# Side-chain changes in a nanobody against a DUF1918 domain-containing protein from *Frankia*

The target was a DUF1918 domain-containing protein from *Frankia*, possibly a single domain of it: MRAHPGDTLVVHRHTTRQPDRLGEIFEVRSVAGDPPFAVRWSGTGHVSFVYPGPDAEIRHRDEEACGGAG

The starting nanobody, numbered sequentially along the chain shown: QVQLVESGGGLVQAGGSLRLSCAASGNLSSYYLVGWYRQTPGSQRELVATIIMYKYGGAGNTNYVDSVKGRFTISGDNAKNTVYLQMSSLKPEDTAVYYCNLEMPAPYGGYLLEYWGQGTQVTVSS

Folding the sequences together gives this model.
């Protein structure tokens, strides 16, 4: 799973009752775009490194559909 | 293992300045994320600022919460593996225990290691 700064990390939850968790990937050390990613999580503003799990996907900057109308 | 030692806390009058230091020692990765957090009794620990540190390239991206933007500056000295939080225009509401946090990739990759310092008290009097 590869990403670049400006991409969105989307972490899916178990059911539709739990909304997806969204984070901005603001730094990727790997030139190839390999994890870990530096992520600023929406809502809380918390920052962490992330190795994405199987329930995660990367939405590239020109594919950022989270937030829909925006 | 990595150890973090915070220093620079103390008592200061409102409007004053302090500089906190977080010195990291041990087997650090080629890059790591350092954050300053603060906590008052009975509350959750809250993020203040973060910086990405490079062993061979200087400091990377910084991030601040809105309540400290323009007043606090996070910076790093990669030669000393030390991160600073310069706090200016201090307010009584900034009174808290300030903690340093470090996250880094494990040597073989695939998971993260996390370390916390012991905390340093900052008290801002009116």
């Amino acid at each position: 799973m590869r990403a670049h700064p400006g991409d969105t990390l989307v972490v899916h939850r178990h059911t539709t009752r739990q909304p997806d968790r969204l984070g901005e990937i603001f730094e990727v050390r790997s030139v190839a775009g390999d994890p870990p990613f530096a992520v600023r999580w929406s809502g809380t503003g918390h920052v962490s490194f992330v190795y994405p799990g199987p329930d995660a996907e990367i939405r590239h900057r020109d594919e950022e559909a989270c937030g829909g109308a925006g | 293992q990595v150890q973090l030692v915070e220093s620079g806390g103390g008592l200061v009058q409102a409007g004053g300045s302090l500089r906190l230091s977080c010195a990291a020692s041990g087997n650090l990765s080629s890059y790591y994320l350092v954050g300053w957090y603060r906590q008052t009794p009975g509350s959750q620990r809250e993020l203040v600022a973060t910086i990405i540190m490079y062993k061979y390239g200087g400091a990377g991206n910084t991030n601040y919460v809105d309540s400290v933007k323009g007043r606090f500056t996070i910076s790093g000295d990669n030669a000393k593996n030390t991160v600073y939080l310069q706090m200016s225009s201090l307010k009584p509401e900034d009174t808290a225990v300030y903690y340093c946090n470090l996250e880094m990739p494990a040597p073989y990759g695939g998971y993260l290691l996390e370390y916390w310092g012991q905390g340093t008290q900052v008290t801002v009097s009116s």

All structures and binding outcomes below were computed from predicted complexes, and none has been measured.

## Asparagine in place of Ile52

Ile52, in CDR2 of the starting nanobody, packed against the target's Phe26 and Glu27. The first mutant put asparagine there. Its predicted binding was weaker, so Ile52 was kept. The model gave no reliable placement for the new side chain, so its contacts are unknown. A polar group was probably a poor replacement for a greasy one beside Phe26.

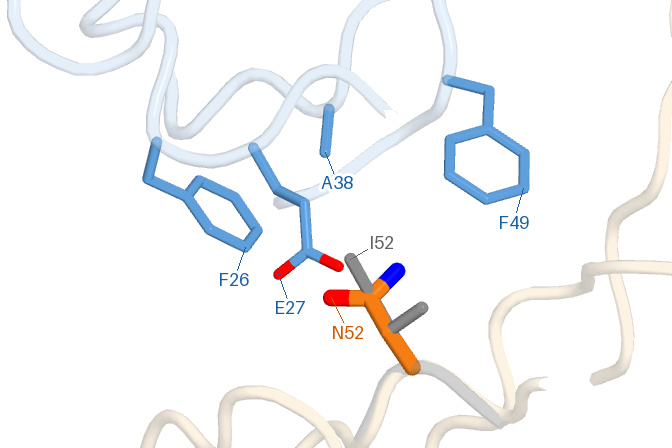
Close-up of asparagine in place of Ile52, laid onto the earlier design's pose, with the old side chain in gray, the new one in orange and the target's Phe26, Glu27, Ala38 and Phe49 in blue. Each close-up shows one of several predicted models, with close polar atoms joined by dashes; the discussion ignores those that don't recur across predictions.

## Methionine in place of Ile52

The next mutant tested the same position with a side chain that stayed nonpolar but was longer and unbranched. Methionine replaced the isoleucine that lay on Phe26 and Glu27. It too came out behind in the prediction, and the best design so far was unchanged. Again no dependable pose was available. Greasiness alone was apparently not enough, and the shape of isoleucine may have mattered as well.

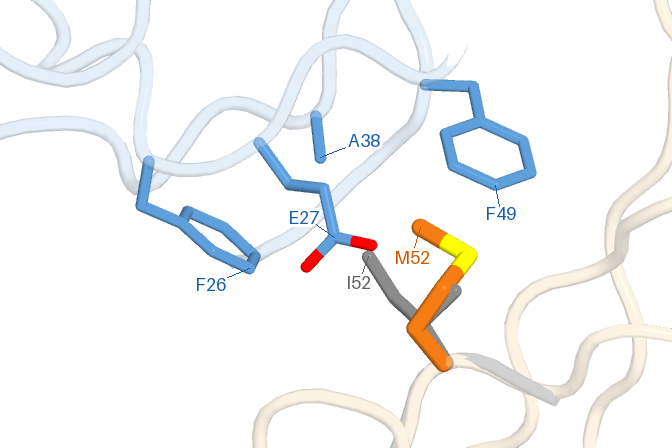
Close-up of methionine in place of Ile52, laid onto the earlier design's pose, with the target's Phe26, Glu27, Ala38 and Phe49.

## Glutamate in place of Tyr31 and asparagine in place of Glu103

Two loops changed together here. Tyr31, in CDR1, packed on the target's Arg29 and Phe49. Glu103, in CDR3, lay against Ser48 and hydrogen-bonded to the backbone of Phe49. The double mutant scored below the best design so far, and neither change was carried forward. Neither new residue was placed with confidence, and this mutant alone could not show which change did the harm.

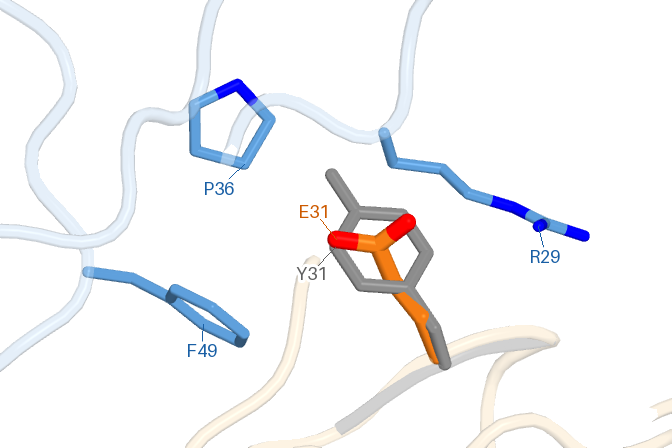
Close-up of glutamate in place of Tyr31, laid onto the earlier design's pose, with the target's Arg29, Pro36 and Phe49.

## Aspartate in place of Gly110 and phenylalanine in place of Tyr111

Both changes fell in CDR3, near the target's Tyr51. Gly110 made a hydrogen bond to Tyr51 through its own backbone, while Tyr111 only grazed that residue. Computed binding was essentially level with the best design so far, which therefore stayed in place. Asp110 packed on Tyr51 instead of hydrogen-bonding to it, and Phe111 touched it as lightly as the tyrosine had. One modest contact had probably been exchanged for another.

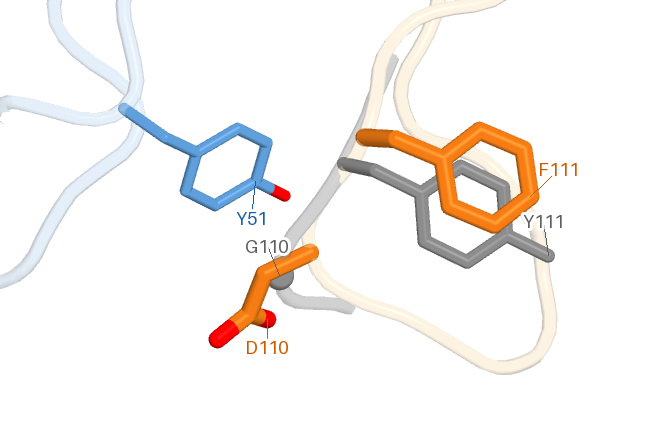
Close-up of aspartate in place of Gly110 and phenylalanine in place of Tyr111, with the target's Tyr51.

## Glutamate in place of Tyr31

This mutant made the CDR1 change alone, keeping Glu103. The tyrosine being replaced packed on Arg29 and Phe49. Predicted binding went down, and Tyr31 was retained. The single change was thus enough to weaken the prediction, though its pose was again unreliable. Glutamate could in principle have suited the positive charge of Arg29, but losing the aromatic ring beside Phe49 probably cost more.

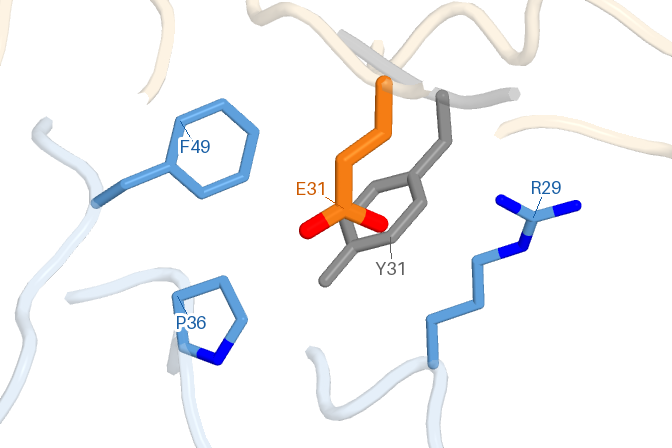
Close-up of glutamate in place of Tyr31, with the target's Arg29, Pro36 and Phe49.

## Tyrosine in place of Thr50

Thr50, in CDR2, packed only on the target's Val47. With tyrosine there instead, the mutant came out ahead in the prediction and became the best design so far. Tyr50 packed on both Phe26 and Val47, as might be expected of a larger, aromatic side chain. Elsewhere, Ser30 gained a hydrogen bond to Arg29, Tyr37 gained one to the backbone of Val47, and the backbone of Arg45 gained one to His46. Asn61 no longer packed on Phe26.

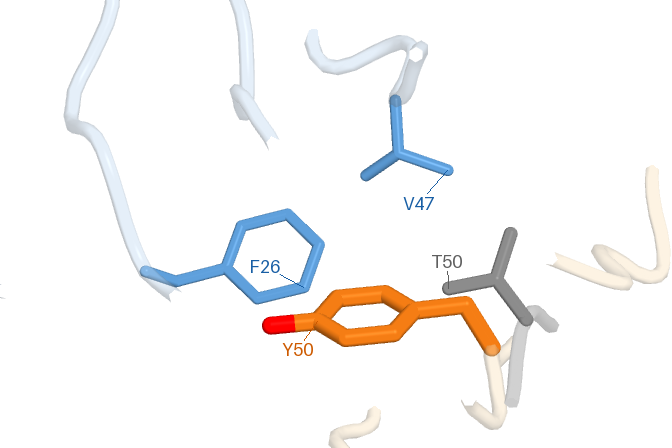
Close-up of tyrosine in place of Thr50, with the target's Phe26 and Val47.

## Glutamine in place of Glu103 and histidine in place of Gly110

With Tyr50 in place, two CDR3 residues changed. Glu103 packed on Ser48 and hydrogen-bonded to the backbone of Phe49, and Gly110 now made only slight contact with Tyr51. The pair was predicted to boost binding, and both changes were carried forward. Gln103 kept the earlier contacts and added a hydrogen bond to the backbone of Val47, while His110 packed on Tyr51. Either gain could have helped, and the two were not separated.

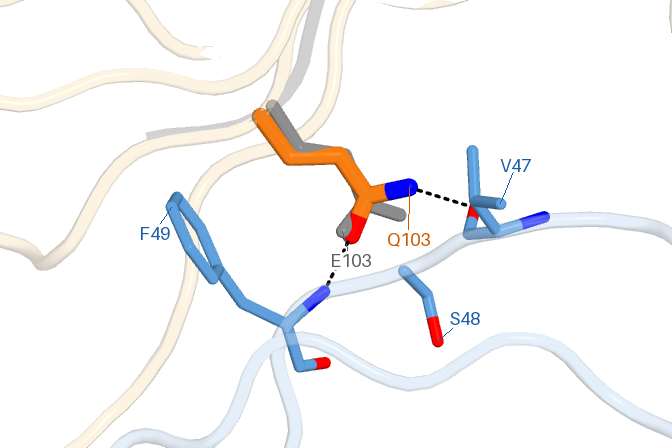
Close-up of glutamine in place of Glu103, with the target's Val47, Ser48 and Phe49.

## Valine in place of Leu33 and valine in place of Ile52

Leu33, in CDR1, packed on Val47, Ser48 and Phe49, and Ile52 covered Phe26, Glu27 and now Phe49 as well. Valine replaced both. Computed binding fell by a large margin, so both original residues remained. No trustworthy pose showed what the valines touched. Both are smaller than the residues they replaced, and probably filled the greasy surface less well, but the loss could not be divided between them.

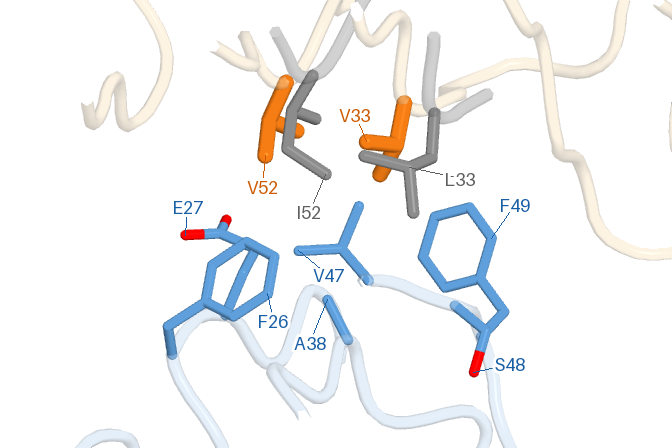
Close-up of valine in place of Leu33 and of Ile52, with the target's Phe26, Glu27, Ala38, Val47, Ser48 and Phe49.

## Lysine in place of Tyr50 and valine in place of Ile52

Tyr50 packed on Phe26 and Val47 and hydrogen-bonded to the target's Arg40. This mutant put lysine there and again shortened Ile52, which lay on Phe26, Glu27 and Phe49. It scored far below the best design so far in the prediction, and neither change was kept. The contacts could not be read with confidence. Lysine's positive charge close to that of Arg40 was a likely handicap, but the valine may have contributed too.

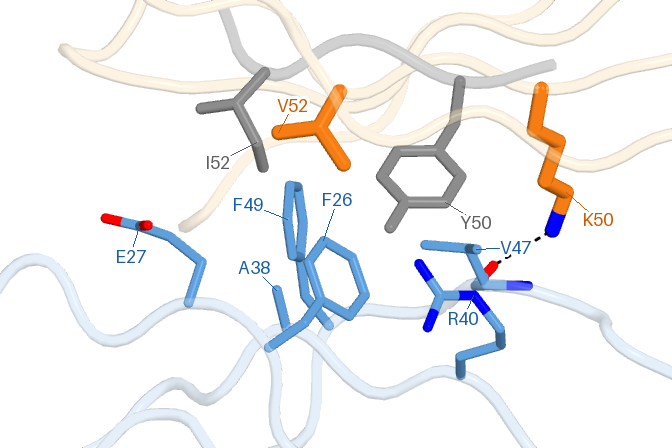
Close-up of lysine in place of Tyr50 and valine in place of Ile52, with the target's Phe26, Glu27, Ala38, Arg40, Val47 and Phe49.

## Aspartate in place of Ser30 and isoleucine in place of Tyr32

Both changes were in CDR1. Ser30 hydrogen-bonded to Arg29, and Tyr32 made marginal contact with Phe49. Predicted binding was stronger, and the double mutant became the best design so far. Asp30 formed a salt bridge with Arg29, a natural match of opposite charges, whereas Ile32 touched Phe49 no more than the tyrosine had. Tyr31 gained a hydrogen bond to Glu27, and Asn61 lost its bond to the backbone of Phe26. The contacts pointed to Asp30, but no mutant tested it alone.

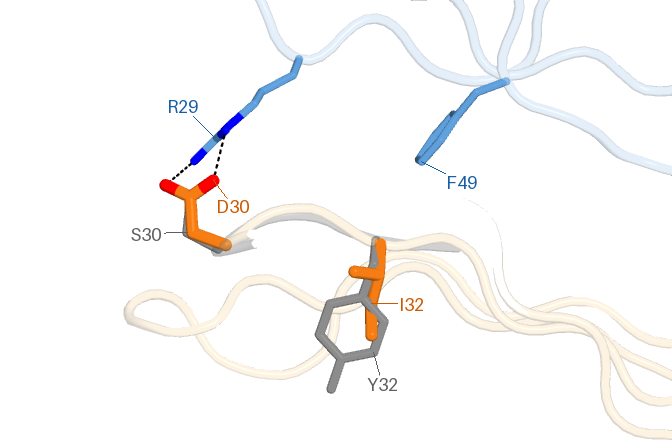
Close-up of aspartate in place of Ser30 and isoleucine in place of Tyr32, with the target's Arg29 and Phe49.

## Valine in place of Tyr50 and tyrosine in place of His110

Tyr50 still packed on Phe26 and Val47 and hydrogen-bonded to Arg40, and His110 packed on Tyr51. The mutant with valine and tyrosine at these positions was predicted to bind much more weakly, and the best design so far stood. Val50 still packed on Phe26 and Val47 but could not hydrogen-bond to Arg40, a plausible part of the loss. Tyr110 packed on Tyr51 as the histidine had. Leu112 also lost its contact with Val50 of the target.

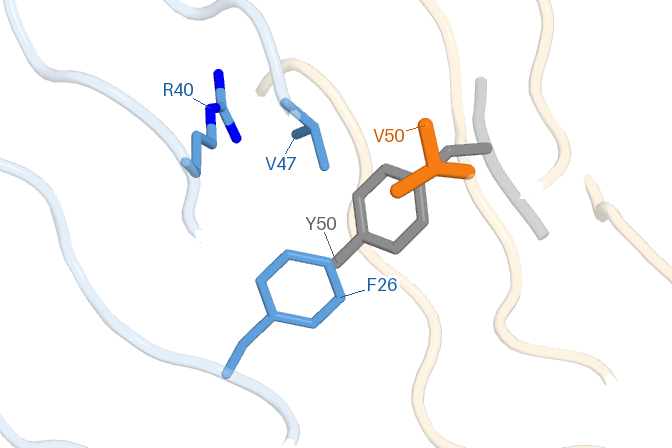
Close-up of valine in place of Tyr50, with the target's Phe26, Arg40 and Val47.

## Aspartate in place of Tyr31 and aspartate in place of Gln103

Tyr31 packed on Arg29 and Phe49 and hydrogen-bonded to Glu27. Gln103 packed on Ser48 and bonded to the backbone of Val47 and Phe49. Replacing both with aspartate was predicted to diminish binding severely, and neither change was kept. Asp31 did form a salt bridge with Arg29, but the one from Asp30 disappeared, so charge pairing had probably only moved while the contact with Phe49 was lost. Asp103 kept only its packing on Ser48.

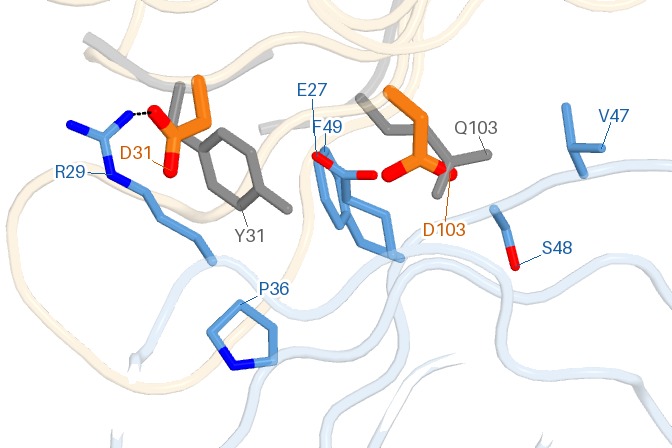
Close-up of aspartate in place of Tyr31 and of Gln103, with the target's Glu27, Arg29, Pro36, Val47, Ser48 and Phe49.

## Tyrosine in place of Ile32 and asparagine in place of Gln103

This mutant restored tyrosine at position 32, where isoleucine barely met Phe49, and shortened Gln103, which held the backbone of Val47 and Phe49 and packed on Ser48. It came out behind in the prediction, leaving the best design so far unchanged. Tyr32 touched Phe49 just as faintly. Asn103 kept Ser48 and the bond to Phe49 but lost the one to Val47, perhaps because its side chain is shorter. Tyr31 also lost its hydrogen bond to Glu27.

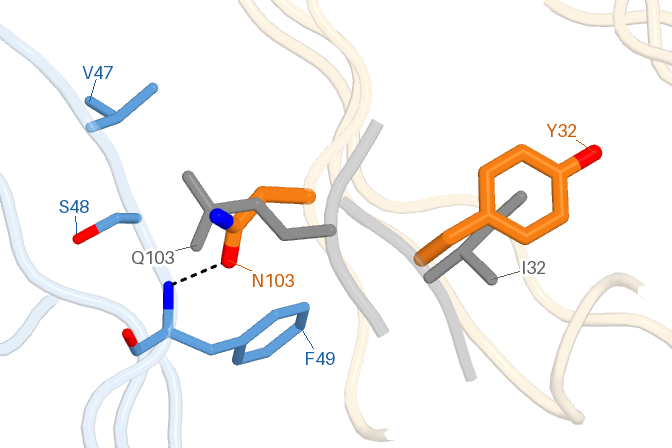
Close-up of asparagine in place of Gln103 and tyrosine in place of Ile32, with the target's Val47, Ser48 and Phe49.

## Proline in place of His110

His110 packed on the target's Tyr51, and here proline replaced it alone. Computed binding hardly moved, and His110 was kept. Pro110 also packed on Tyr51, which probably explains the similar result, although Asn61 lost its hydrogen bond to Glu27.

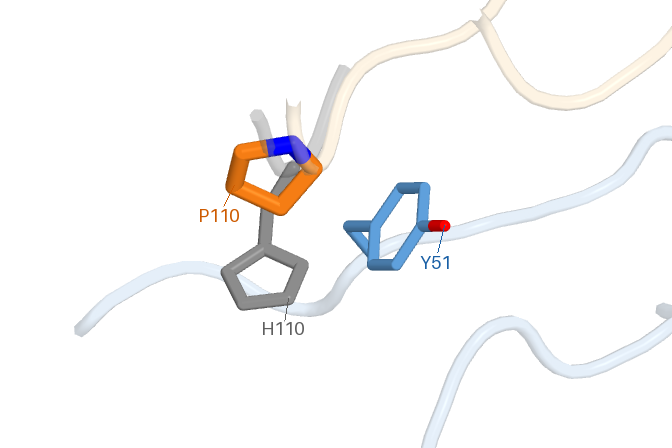
Close-up of proline in place of His110, with the target's Tyr51.

## Glutamate in place of Tyr31 and methionine in place of Gln103

Tyr31 again gave up its place beside Arg29, Phe49 and Glu27, this time while methionine replaced Gln103 and its backbone hydrogen bonds to Val47 and Phe49. Predicted binding was far weaker, and both original residues stayed. The whole binder shifted on the target. Glu31 packed on Phe49 and bonded to its backbone, and Met103 lay on Arg29 and Phe49, but the salt bridge from Asp30 was lost, as were Ile52's contact with Phe26 and His110's with Tyr51. Methionine's inability to replace glutamine's hydrogen bonds may have contributed.

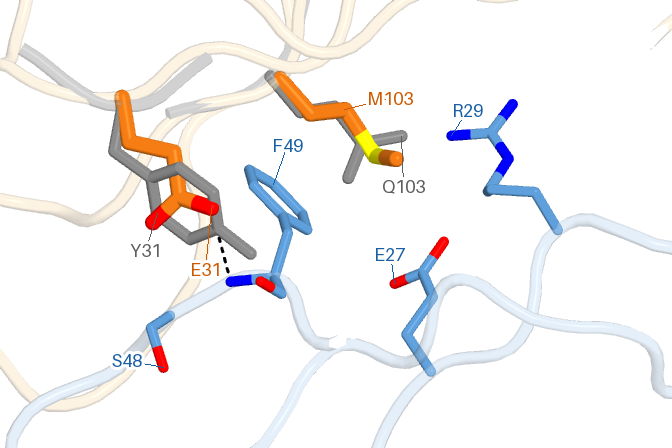
Close-up of glutamate in place of Tyr31 and methionine in place of Gln103, with the old binder laid onto the new pose and the target's Glu27, Arg29, Ser48 and Phe49.

## Leucine in place of Tyr50 and phenylalanine in place of Tyr111

Tyr50 contacted Phe26, Val47 and Arg40, while Tyr111 only brushed Tyr51. With leucine and phenylalanine in their places, the mutant scored far below the best design so far in the prediction, and neither change was adopted. Leu50 still packed on Phe26 and Val47 but lost the hydrogen bond to Arg40, as valine had. Phe111 made the same faint contact as before, so the contacts pointed, without proof, to position 50.

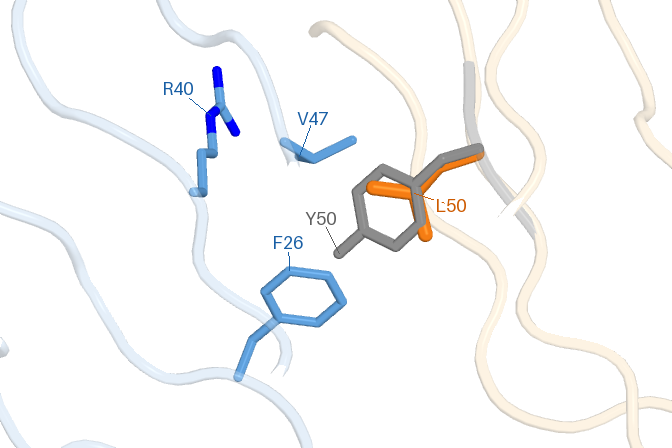
Close-up of leucine in place of Tyr50, with the target's Phe26, Arg40 and Val47.

## The final design

The best design overall carried Asp30, Ile32, Tyr50, Gln103 and His110, and its predicted binding was far stronger than that of the starting nanobody. Its sequence was: QVQLVESGGGLVQAGGSLRLSCAASGNLSDYILVGWYRQTPGSQRELVAYIIMYKYGGAGNTNYVDSVKGRFTISGDNAKNTVYLQMSSLKPEDTAVYYCNLQMPAPYGHYLLEYWGQGTQVTVSS

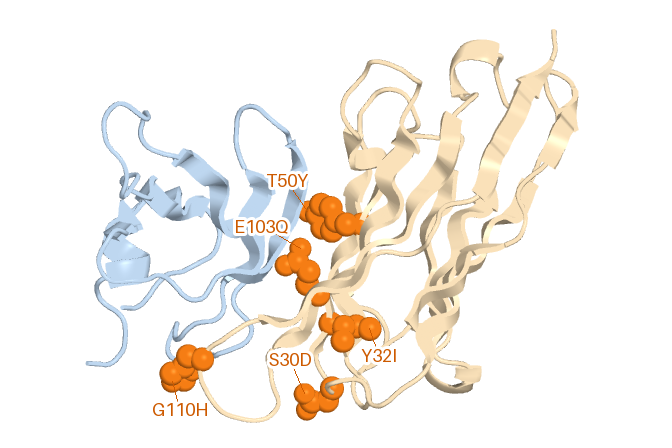
The whole final complex, with the target in pale blue, the binder in pale orange and the side chains that differ from the start as orange spheres.

## What this target favors in a binder

The predictions favored a binder that covers the greasy patch around the target's Phe26, Val47 and Phe49 and meets the polar groups at its edge. At position 50 they favored tyrosine: it improved on threonine by itself, and lysine, valine and leucine all fell far behind, though each came with a second change. Packing there seemed insufficient without the hydrogen bond to Arg40.

Position 52 favored isoleucine, since asparagine and methionine each did worse alone. Valine there was tried only in poor pairs, one of which also suggested keeping Leu33. Position 31 favored an aromatic tyrosine over an acid, even next to Arg29. That charge seemed better met from position 30 by aspartate, although Asp30 was tested only together with Ile32.

At position 103, a neutral side chain able to hydrogen-bond to the backbone of Val47 and Phe49 looked best. Glutamine fitted that role, while asparagine, aspartate and methionine all appeared in weaker mutants, always with another change. Position 110 seemed tolerant, with histidine and proline about equal. The predictions therefore advise against acids at position 31, against losing the tyrosine at position 50, and against trimming or adding polarity to the isoleucine at position 52.